Substitutions in a Nanobody Facing a Zixibacteria Tail Protein

The target was a tail protein from a candidate division Zixibacteria bacterium, and the binder was a nanobody, each numbered sequentially from its first residue.
Target sequence: MASNTILIGGSPEKQEYTCSEAITPGMLCEPGATANTMKKHATAGGAAAAIVAFEDELQGNEITDAYSANNKGIFLHCKPGDRLYMLLANGENAAWGAKLESNGDGYLRVVDADTSAGTVIPGSIRFWNCGAAVDLSDSSGADPSTYRIYVEVM
Starting nanobody, the first baseline: QVQLVESGGGSVQAGGSLRLSCAASGYTLSIRTYGWFRQAPGKEREGVAALLVKSGKTYYADSVKGRFTVSLDNAKNTVYLQMNSLKPEDTALYYCAADERNLHPPLDPDEYDYWGQGTQVTVSA

Predicted structure:
Amino acid sequence: MASNTILIGGSPEKQEYTCSEAITPGMLCEPGATANTMKKHATAGGAAAAIVAFEDELQGNEITDAYSANNKGIFLHCKPGDRLYMLLANGENAAWGAKLESNGDGYLRVVDADTSAGTVIPGSIRFWNCGAAVDLSDSSGADPSTYRIYVEVM
Amino acid sequence: QVQLVESGGGSVQAGGSLRLSCAASGYTLSIRTYGWFRQAPGKEREGVAALLVKSGKTYYADSVKGRFTVSLDNAKNTVYLQMNSLKPEDTALYYCAADERNLHPPLDPDEYDYWGQGTQVTVSA
């Protein structure tokens, strides 16, 4: 059974920001256009700080309960070695130790060294799969609505 | 900075087959999803088939499942749509689309950044 909380290990700083769009706990995030706002990290393969949406358990919310646009959300400012329960993009096959980058929608995807156009963008590889392998590349059945993966911040 | 060019459209009688091609050029190493879409006159553009580049995973609209097959030739940067057992209701302008993200769901035309000009498919009764 999966974790019921985003923070698995470590002591990241928790901060409250206004969500500029709907954000699900476990998504990779970045500053929005307006001061004190957050949005989903929007650039596939782009540089990212380890900022991760966290559940508001004090309001009775779970990791599956998205924050609505214009509402306050809780975010983790993570450090190397912190461990989190984040989201993996559809179609990915993440082995133990696989390095992960932004999919451009708050989800993570596996860094593919074989098809890189050249130099990896500095700061783009922020996480690695520190849990069991997760294979979302199987074409059998309907896709699950949400995929979670245990990661460690690099 | 990706260009998509469709070809292979034409006229065919019901029950026939056609194969559409979509040649991708430019910054193609960044593409993670290809999709085929179609639009009949007076109707909205709808998803037909899609392929995730890395996994090879494919998706199909219910109306074409079992009749159409999407495939990718990595060496040529070319996506194909094999259309078998064609019906008059398959008549439409067919578009190739591409995106830099792994899309979920991959049959939503509003999610795609890059589009071809389209190729006409006409299926006569």
């Amino acid at each position: 059974m999966a974790s019921n909380t985003i923070l698995i290990g470590g002591s990241p700083e928790k901060q409250e920001y206004t969500c500029s769009e709907a954000i699900t706990p476990g998504m990779l995030c970045e500053p929005g256009a307006t001061a004190n706002t957050m949005k989903k990290h929007a650039t596939a393969g782009g540089a990212a700080a380890a900022i991760v949406a966290f559940e508001d358990e004090l309001q009775g919310n779970e990791i599956t309960d998205a924050y609505s646009a214009n509402n306050k959300g809780i975010f983790l400012h993570c450090k190397p070695g912190d461990r989190l329960y984040m989201l993996l993009a559809n179609g990915e096959n993440a082995a133990w130790g696989a390095k992960l980058e932004s999919n451009g929608d708050g989800y993570l995807r596996v860094v593919d060294a074989d098809t890189s156009a050249g130099t990896v963008i500095p700061g783009s590889i922020r996480f690695w799969n520190c849990g069991a392998a997760v294979d979302l590349s199987d074409s059998s059945g309907a896709d699950p609505s949400t995929y979670r993966i245990y990661v460690e911040v690099m | 900075q990706v260009q998509l060019v469709e070809s292979g459209g034409g006229s065919v009688q019901a029950g026939g087959s056609l194969r559409l091609s979509c040649a991708a050029s430019g910054y193609t190493l960044s593409i993670r999803t290809y999709g085929w879409f179609r639009q009949a006159p007076g109707k909205e553009r709808e998803g037909v088939a899609a392929l995730l580049v890395k996994s090879g995973k494919t998706y199909y609209a219910d109306s074409v499942k079992g009749r159409f097959t999407v495939s990718l030739d990595n060496a040529k940067n070319t996506v194909y749509l094999q259309m078998n057992s064609l019906k008059p209701e398959d008549t439409a302008l067919y578009y190739c689309a591409a995106d830099e993200r792994n899309l979920h769901p991959p049959l939503d035309p509003d999610e795609y950044d890059y589009w071809g000009q389209g190729t006409q498919v006409t299926v006569s009764a």
Every verdict on binding given here came from a model's scoring of a predicted interface, and the structures were computed too; nothing was measured.

1. The first trial was Arg101His + Leu103Ile, both in the binder's CDR3. In the baseline, Arg101 packed against the target's Asn103 and Gly104, while Leu103 only grazed Asn90. Introducing the pair into the binder was predicted to decrease its affinity for the target by a wide margin, so the baseline stayed. The model settled on no reliable placement, leaving no new contacts to read. Histidine is shorter than arginine and mostly uncharged, which may have mattered, but the pair was tested together.

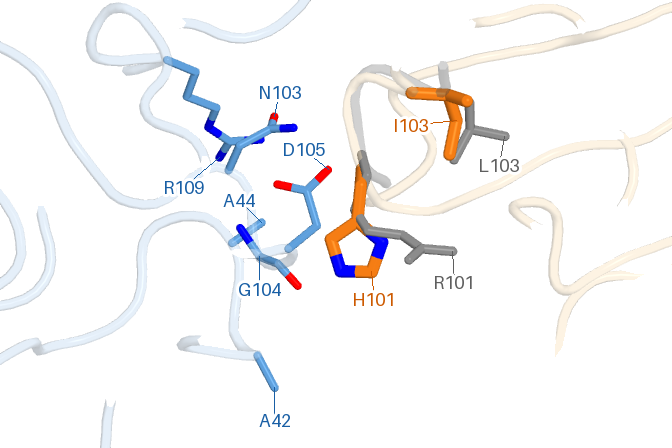
Arg101His + Leu103Ile beside target residues Asn103, Gly104 and Arg109, with the old side chains in gray, the new ones in orange and the target in blue. Each close-up shows one of several predicted models, with close polar atoms joined by dashes; the text follows the consensus of the predictions, so the two can differ.

2. The second trial was Lys54Leu + Arg101Ser. Lys54, in CDR2, packed against the target's Asp112; Arg101 sat on Asn103 and Gly104. After this double substitution, the predicted affinity for the target was far lower, and the baseline was kept. Again the binder could not be placed with confidence. Both changes removed a positive charge, and leucine offers nothing to an acidic partner such as Asp112, a likely but unproven part of the loss.

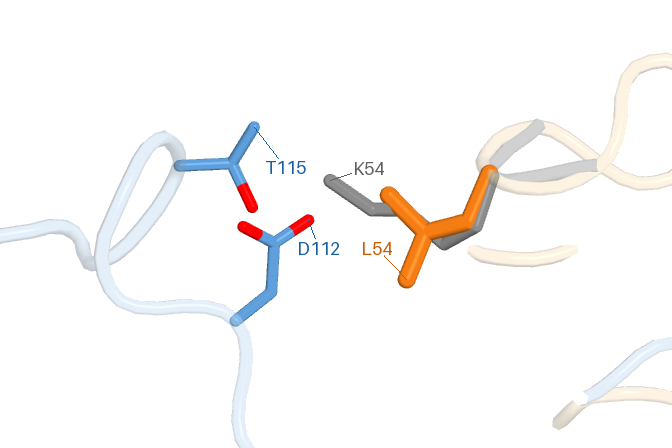
Lys54Leu, laid onto the baseline's pose, near target residues Asp112 and Thr115.

3. Next came Lys57Asn + Arg101Phe. Lys57, in CDR2, packed on the target's Asp138 and Ser139 and formed a salt bridge with Asp143, while Arg101 held its place on Asn103 and Gly104. Under these substitutions, the interface with the target was expected to become much weaker; the baseline stood. No trustworthy pose emerged. Asparagine is uncharged and could not have kept the salt bridge, which probably contributed, though Arg101Phe may have done as much harm.

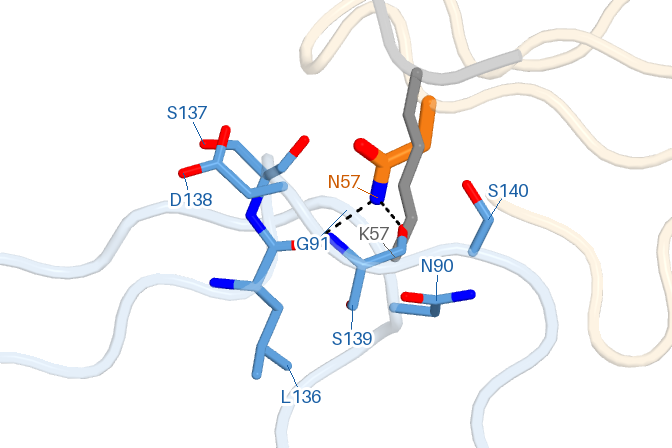
Lys57Asn near target residues Asn90, Ser137, Asp138 and Ser139.

4. The fourth trial was Ser55Asn + Arg101Leu. Ser55, in CDR2, packed against the target's Gly91 and Ser137, and Arg101 against Asn103 and Gly104. Introducing the two into the binder was predicted to decrease its affinity for the target greatly, so the baseline did not change. The predicted arrangement was too uncertain to interpret, and the earlier contacts do not say which substitution was responsible.

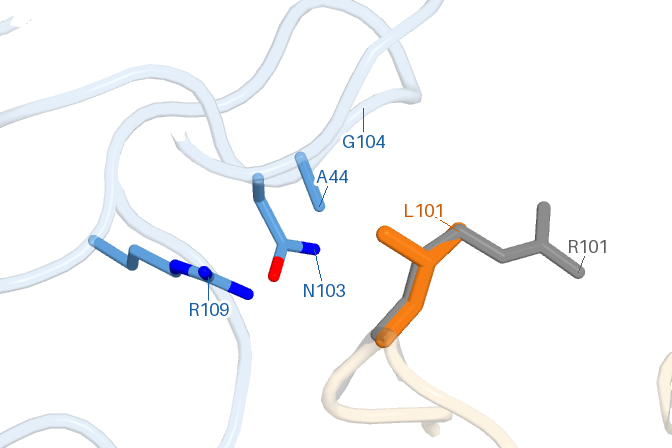
Arg101Leu, laid onto the baseline's pose, near target residues Asn103, Gly104 and Arg109.

5. The fifth trial moved to CDR1 with Leu29Ile + Arg32Leu. Leu29 packed on the target's Ala117. Arg32 formed a salt bridge with Glu101 and packed on Arg109, despite the like charge there. After the double substitution, the predicted affinity was far lower, and the baseline was retained. The model gave no dependable pose. Leucine cannot form a salt bridge, so the lost link to Glu101 was a plausible cause, with the small change at position 29 not separately tested.

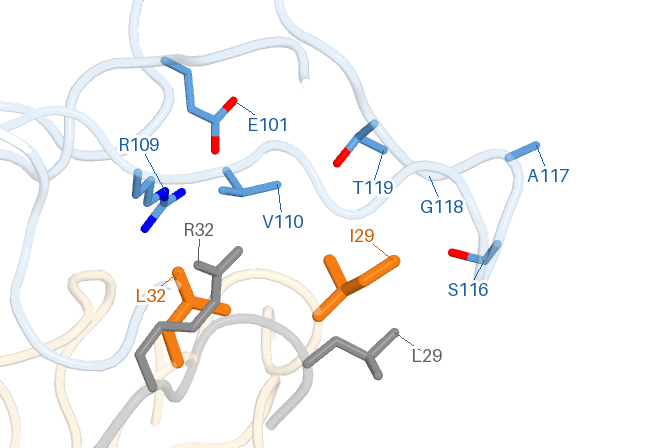
Arg32Leu + Leu29Ile near target residues Glu101, Arg109 and Ala117.

6. Arg101Met was tried alone. The arginine still packed on the target's Asn103 and Gly104. Under this substitution, the interface with the target was expected to become much weaker, and the baseline stayed. With no partner to share the blame, the predicted loss belonged to position 101, even though no reliable pose came with it. Methionine is also long and flexible but has no charge, which suggests that the charge mattered. The baseline contacts showed only packing, however, so they do not fully explain the result.

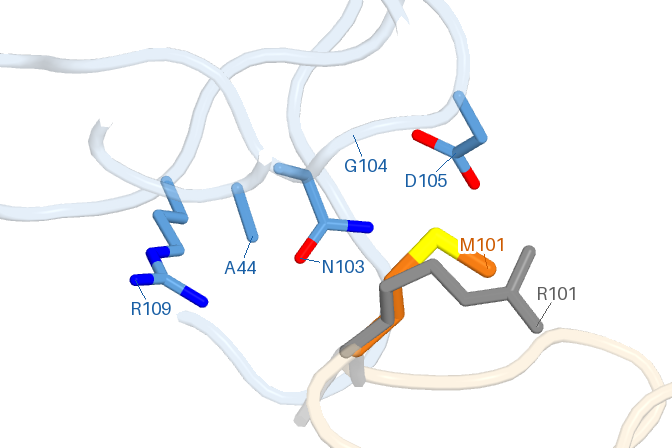
Arg101Met near target residues Asn103, Gly104, Asp105 and Arg109.

7. Lys57Arg was also a single substitution. Lys57 packed on the target's Asp138 and Ser139 and paired with Asp143. Introducing the arginine was predicted to leave the binder's affinity for the target about unchanged, so the baseline kept its lysine. Arg57 held the packing and the salt bridge, and added side-chain hydrogen bonds to Asn90 and to the backbone of Asp138 and Gly141. Keeping the positive charge probably preserved the interface; the extra bonds brought no predicted gain.

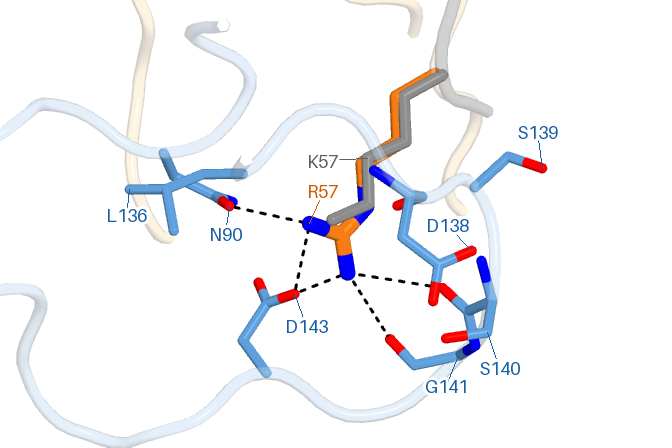
Lys57Arg near target residues Asn90, Asp138, Ser139, Gly141 and Asp143.

8. The eighth trial was Tyr27Asp + Arg32Ile, both in CDR1. Tyr27 made no steady contact with the target, while Arg32 paired with Glu101 and packed on Arg109. After these substitutions, the predicted affinity was far lower, and the baseline remained. The pose was unreliable. Isoleucine, being uncharged, would have given up the link to Glu101, a likely contributor, although Tyr27Asp was never separated from it.

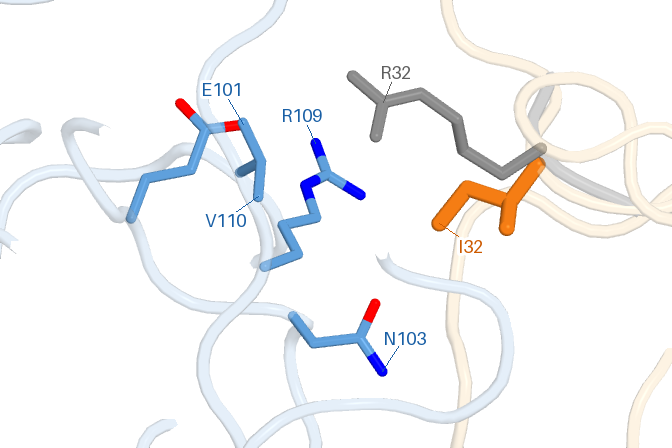
Arg32Ile, laid onto the baseline's pose, near target residues Glu101, Asn103 and Arg109.

9. Arg32Leu returned, now as Arg32Leu + Leu52Phe. Arg32 had the same contacts with the target's Glu101 and Arg109, and Leu52, in CDR2, packed on Asn90. Under the pair, the interface with the target was expected to become much weaker, so the baseline held. No confident placement was found. Loss of the charge at position 32 was again a reasonable suspect; the effect of the larger Phe52 could not be told apart.

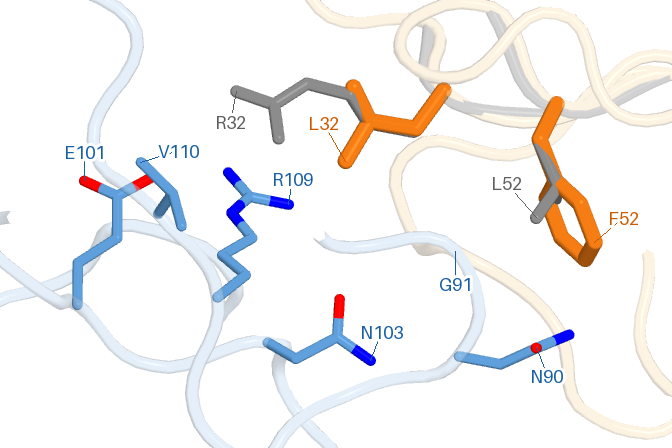
Arg32Leu + Leu52Phe, laid onto the baseline's pose, near target residues Asn90, Glu101 and Arg109.

10. The tenth trial was Lys54Arg + Tyr59Gln, both in CDR2. Lys54 packed on the target's Asp112. Tyr59 hydrogen-bonded to Asn90 and Asp143 and packed on Asp143. Introducing the pair was predicted to increase the binder's affinity for the target, and this design became the baseline. Arg54 kept its packing and gained a salt bridge with Asp112, while Gln59 only skimmed Asp143. Elsewhere, Lys57 now packed on Ser137, and the backbone of Leu103 bonded to Asn90. The new salt bridge may have helped, but the two substitutions were not separated.

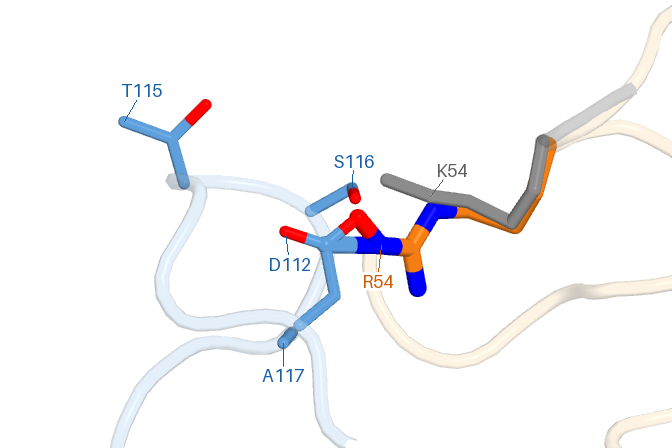
Lys54Arg near target residues Asp112, Thr115, Ser116 and Ala117.

11. On that new baseline came Ser55Asp + Gly56Tyr. Ser55 packed on the target's Gly91 and Ser137; Gly56 had no steady contact. After the double substitution, the predicted affinity was far lower, and the baseline was unchanged. The model was unsure where the binder sat. Asp55 put a negative charge near a surface that includes the acidic Glu92, one possible cause, but the bulky Tyr56 could equally have been to blame.

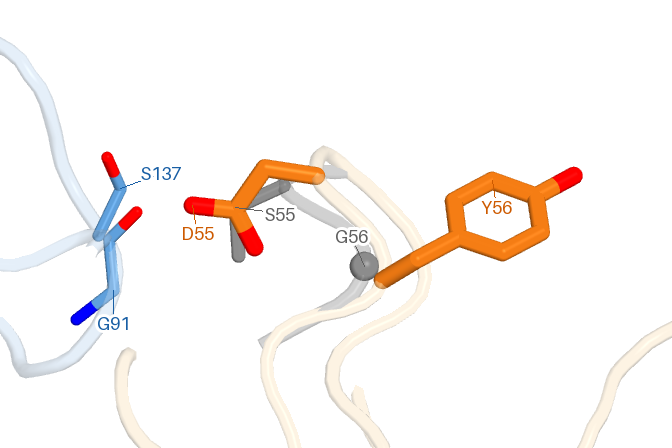
Ser55Asp + Gly56Tyr, laid onto the baseline's pose, near target residues Gly91 and Ser137.

12. The twelfth trial was Leu29Ser + Ser55Tyr. Leu29 now merely brushed the target's Thr115 and Ser116, and Ser55 packed on Gly91 and Ser137. Under these substitutions, the interface with the target was expected to become stronger, and the design became the baseline. Tyr55 packed on Glu92, Asn93 and Ser137, and its side chain bonded to the backbone of Asn93; Ser29 had no steady contact. Arg54, Lys57 and Asn102 each gained a contact as well. The larger aromatic surface at position 55 probably helped, though Leu29Ser came with it.

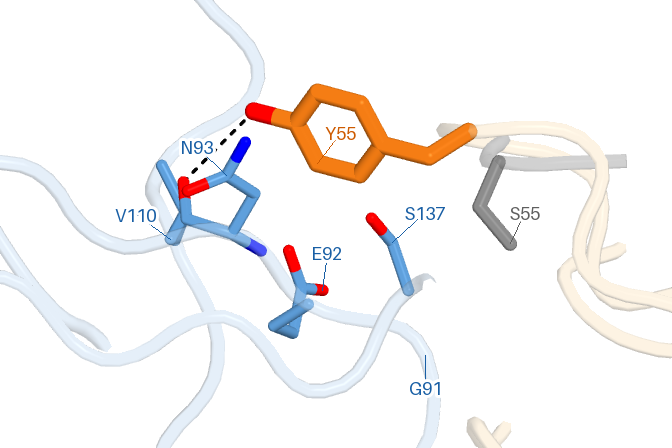
Ser55Tyr near target residues Gly91, Glu92, Asn93 and Ser137.

13. Next was Gly56Leu + Lys57Tyr. Gly56 lightly touched the target's Ser139. Lys57 bonded to Asn90 and to the backbone of Leu136, and packed on Gly91, Ser137 and Asp138. Introducing the pair was predicted to decrease the binder's affinity for the target sharply, so the baseline stayed. The binder shifted. Tyr57 still packed on Asn90, Gly91, Ser137 and Asp138 but lost both hydrogen bonds, and contacts from Leu52, Thr58 and Leu103 disappeared. Replacing a charged side chain beside Asp138 probably hurt, with Leu56 a possible accomplice.

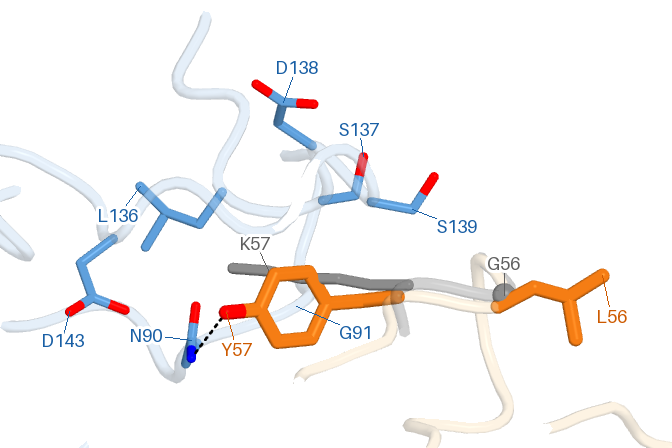
Lys57Tyr + Gly56Leu near target residues Asn90, Leu136, Ser137 and Asp138.

14. Arg32Gln was tested alone. In this baseline Arg32 packed on the target's Arg109 and formed a salt bridge with Asp112. After the substitution, the predicted affinity was far lower, and the baseline was retained. Gln32 only grazed Arg109, and His104 exchanged its packing on Asp143 for packing on Tyr107. Glutamine is polar but uncharged, so the lost salt bridge was the likely reason.

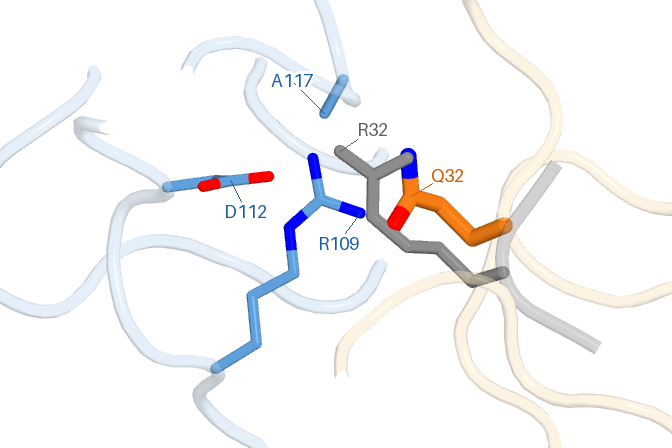
Arg32Gln near target residues Arg109, Asp112 and Ala117.

15. The fifteenth trial was Arg32Gly + Thr58Leu. Arg32 had the contacts just described, and the backbone of Thr58 bonded to the target's Ser139. Under the pair, the interface with the target was expected to become much weaker; the baseline stood. Neither new residue kept a steady contact, and Arg54 lost its salt bridge with Glu92. Glycine has no side chain with which to replace arginine's, a probable factor, but Leu58 may have added to the loss.

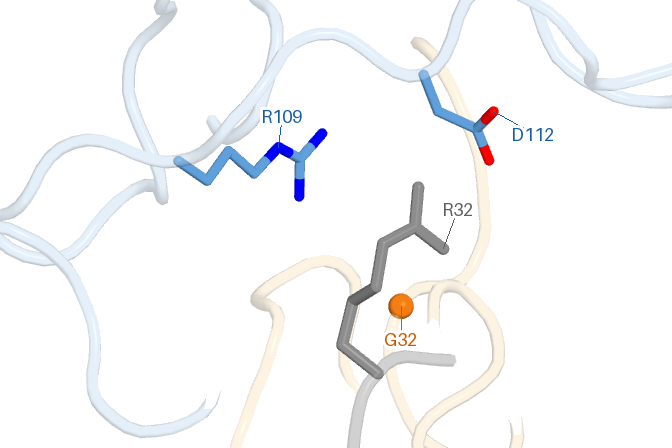
Arg32Gly near target residues Arg109 and Asp112.

16. Asn102Tyr, in CDR3, was a single substitution. Asn102 packed on the target's Ala89, and its side chain bonded to Glu92 and to the backbone of Asn90, while its own backbone bonded to Asn103. Introducing the tyrosine was predicted to increase the binder's affinity for the target, and the design became the baseline. Tyr102 gave up the side-chain bonds, kept the backbone one, and packed on Ala89, Glu92, Asn103 and Arg109. The broader aromatic contact probably outweighed the lost bonds.

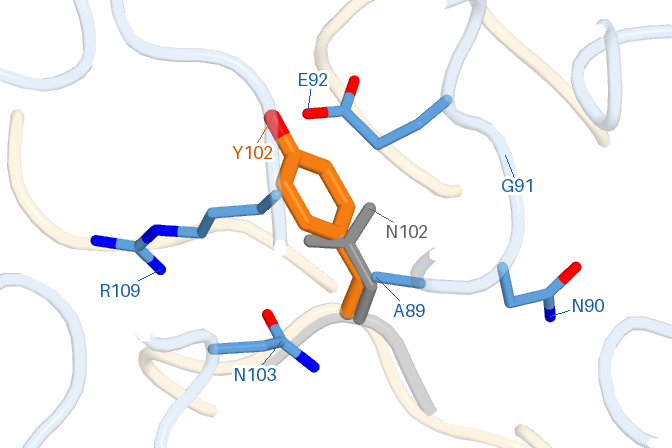
Asn102Tyr near target residues Ala89, Glu92, Asn103 and Arg109.

17. The seventeenth trial was Gly56Arg + Tyr102Ile. Gly56 just touched the target's Ser139, and Tyr102 had the contacts just listed. After the pair, the predicted affinity was far lower, and the baseline remained. Ile102 kept most of the packing but lost Asn103, Arg56 did no more than Gly56 had, and the backbone bond from Leu103 to Asn90 vanished. Isoleucine's smaller, non-aromatic side chain may have been part of the reason, though Arg56 was never tested apart.

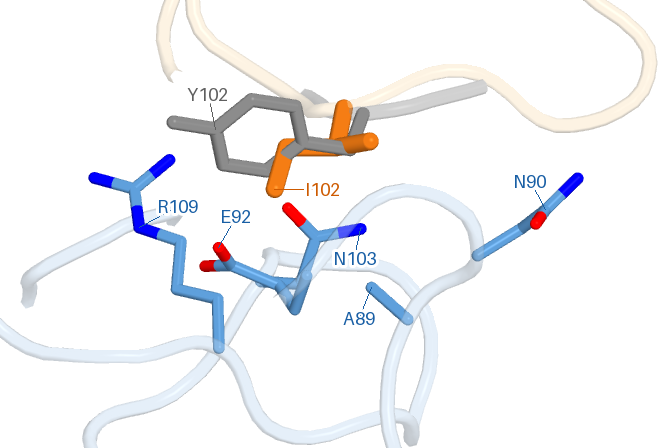
Tyr102Ile near target residues Ala89, Glu92, Asn103 and Arg109.

The overall best was therefore the design from trial 16, carrying Leu29Ser, Lys54Arg, Ser55Tyr, Tyr59Gln and Asn102Tyr, with a predicted affinity far higher than the start's.
Best design: QVQLVESGGGSVQAGGSLRLSCAASGYTSSIRTYGWFRQAPGKEREGVAALLVRYGKTQYADSVKGRFTVSLDNAKNTVYLQMNSLKPEDTALYYCAADERYLHPPLDPDEYDYWGQGTQVTVSA

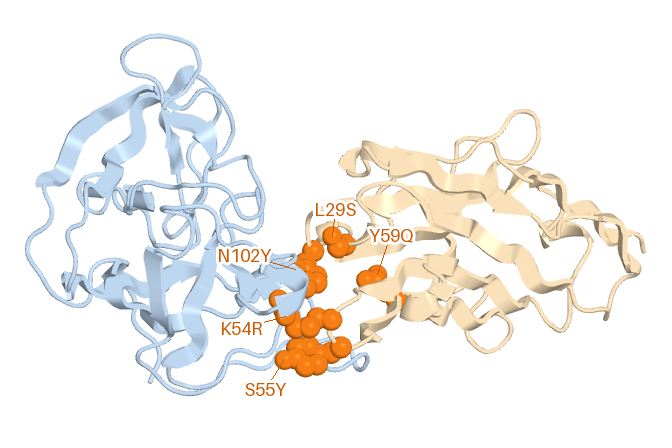
The whole final complex, with the target in pale blue, the binder in pale orange and the side chains that differ from the start as orange spheres.

What did this target want from a binder? The predictions favored positive charge at four positions. Arg101 and Arg32 had the firmest support, since each failed when replaced alone and in every pair tried, although the contacts explained Arg101 poorly. At position 57, lysine and arginine were predicted to be equivalent, while asparagine and tyrosine appeared only in losing pairs. At position 54, arginine looked better suited than leucine to the acidic Asp112 and Glu92, but it was never tested alone.

The predictions also favored tyrosine at two places. Tyr102 had clear support from a single substitution, packing across Ala89, Glu92, Asn103 and Arg109. Tyr55 was promising against Glu92, Asn93 and Ser137, with the doubt that Leu29Ser accompanied it; asparagine and aspartate there appeared only in losing pairs.

The advice, then, was to avoid uncharged replacements at positions 32 and 101, to be wary of them at 57, and to leave Gly56 alone, since tyrosine, leucine and arginine there all came in losing pairs, none tested singly. Counting hydrogen bonds was a poor guide: Lys57Arg gained some without a predicted benefit, and Asn102Tyr lost some yet was predicted to bind better.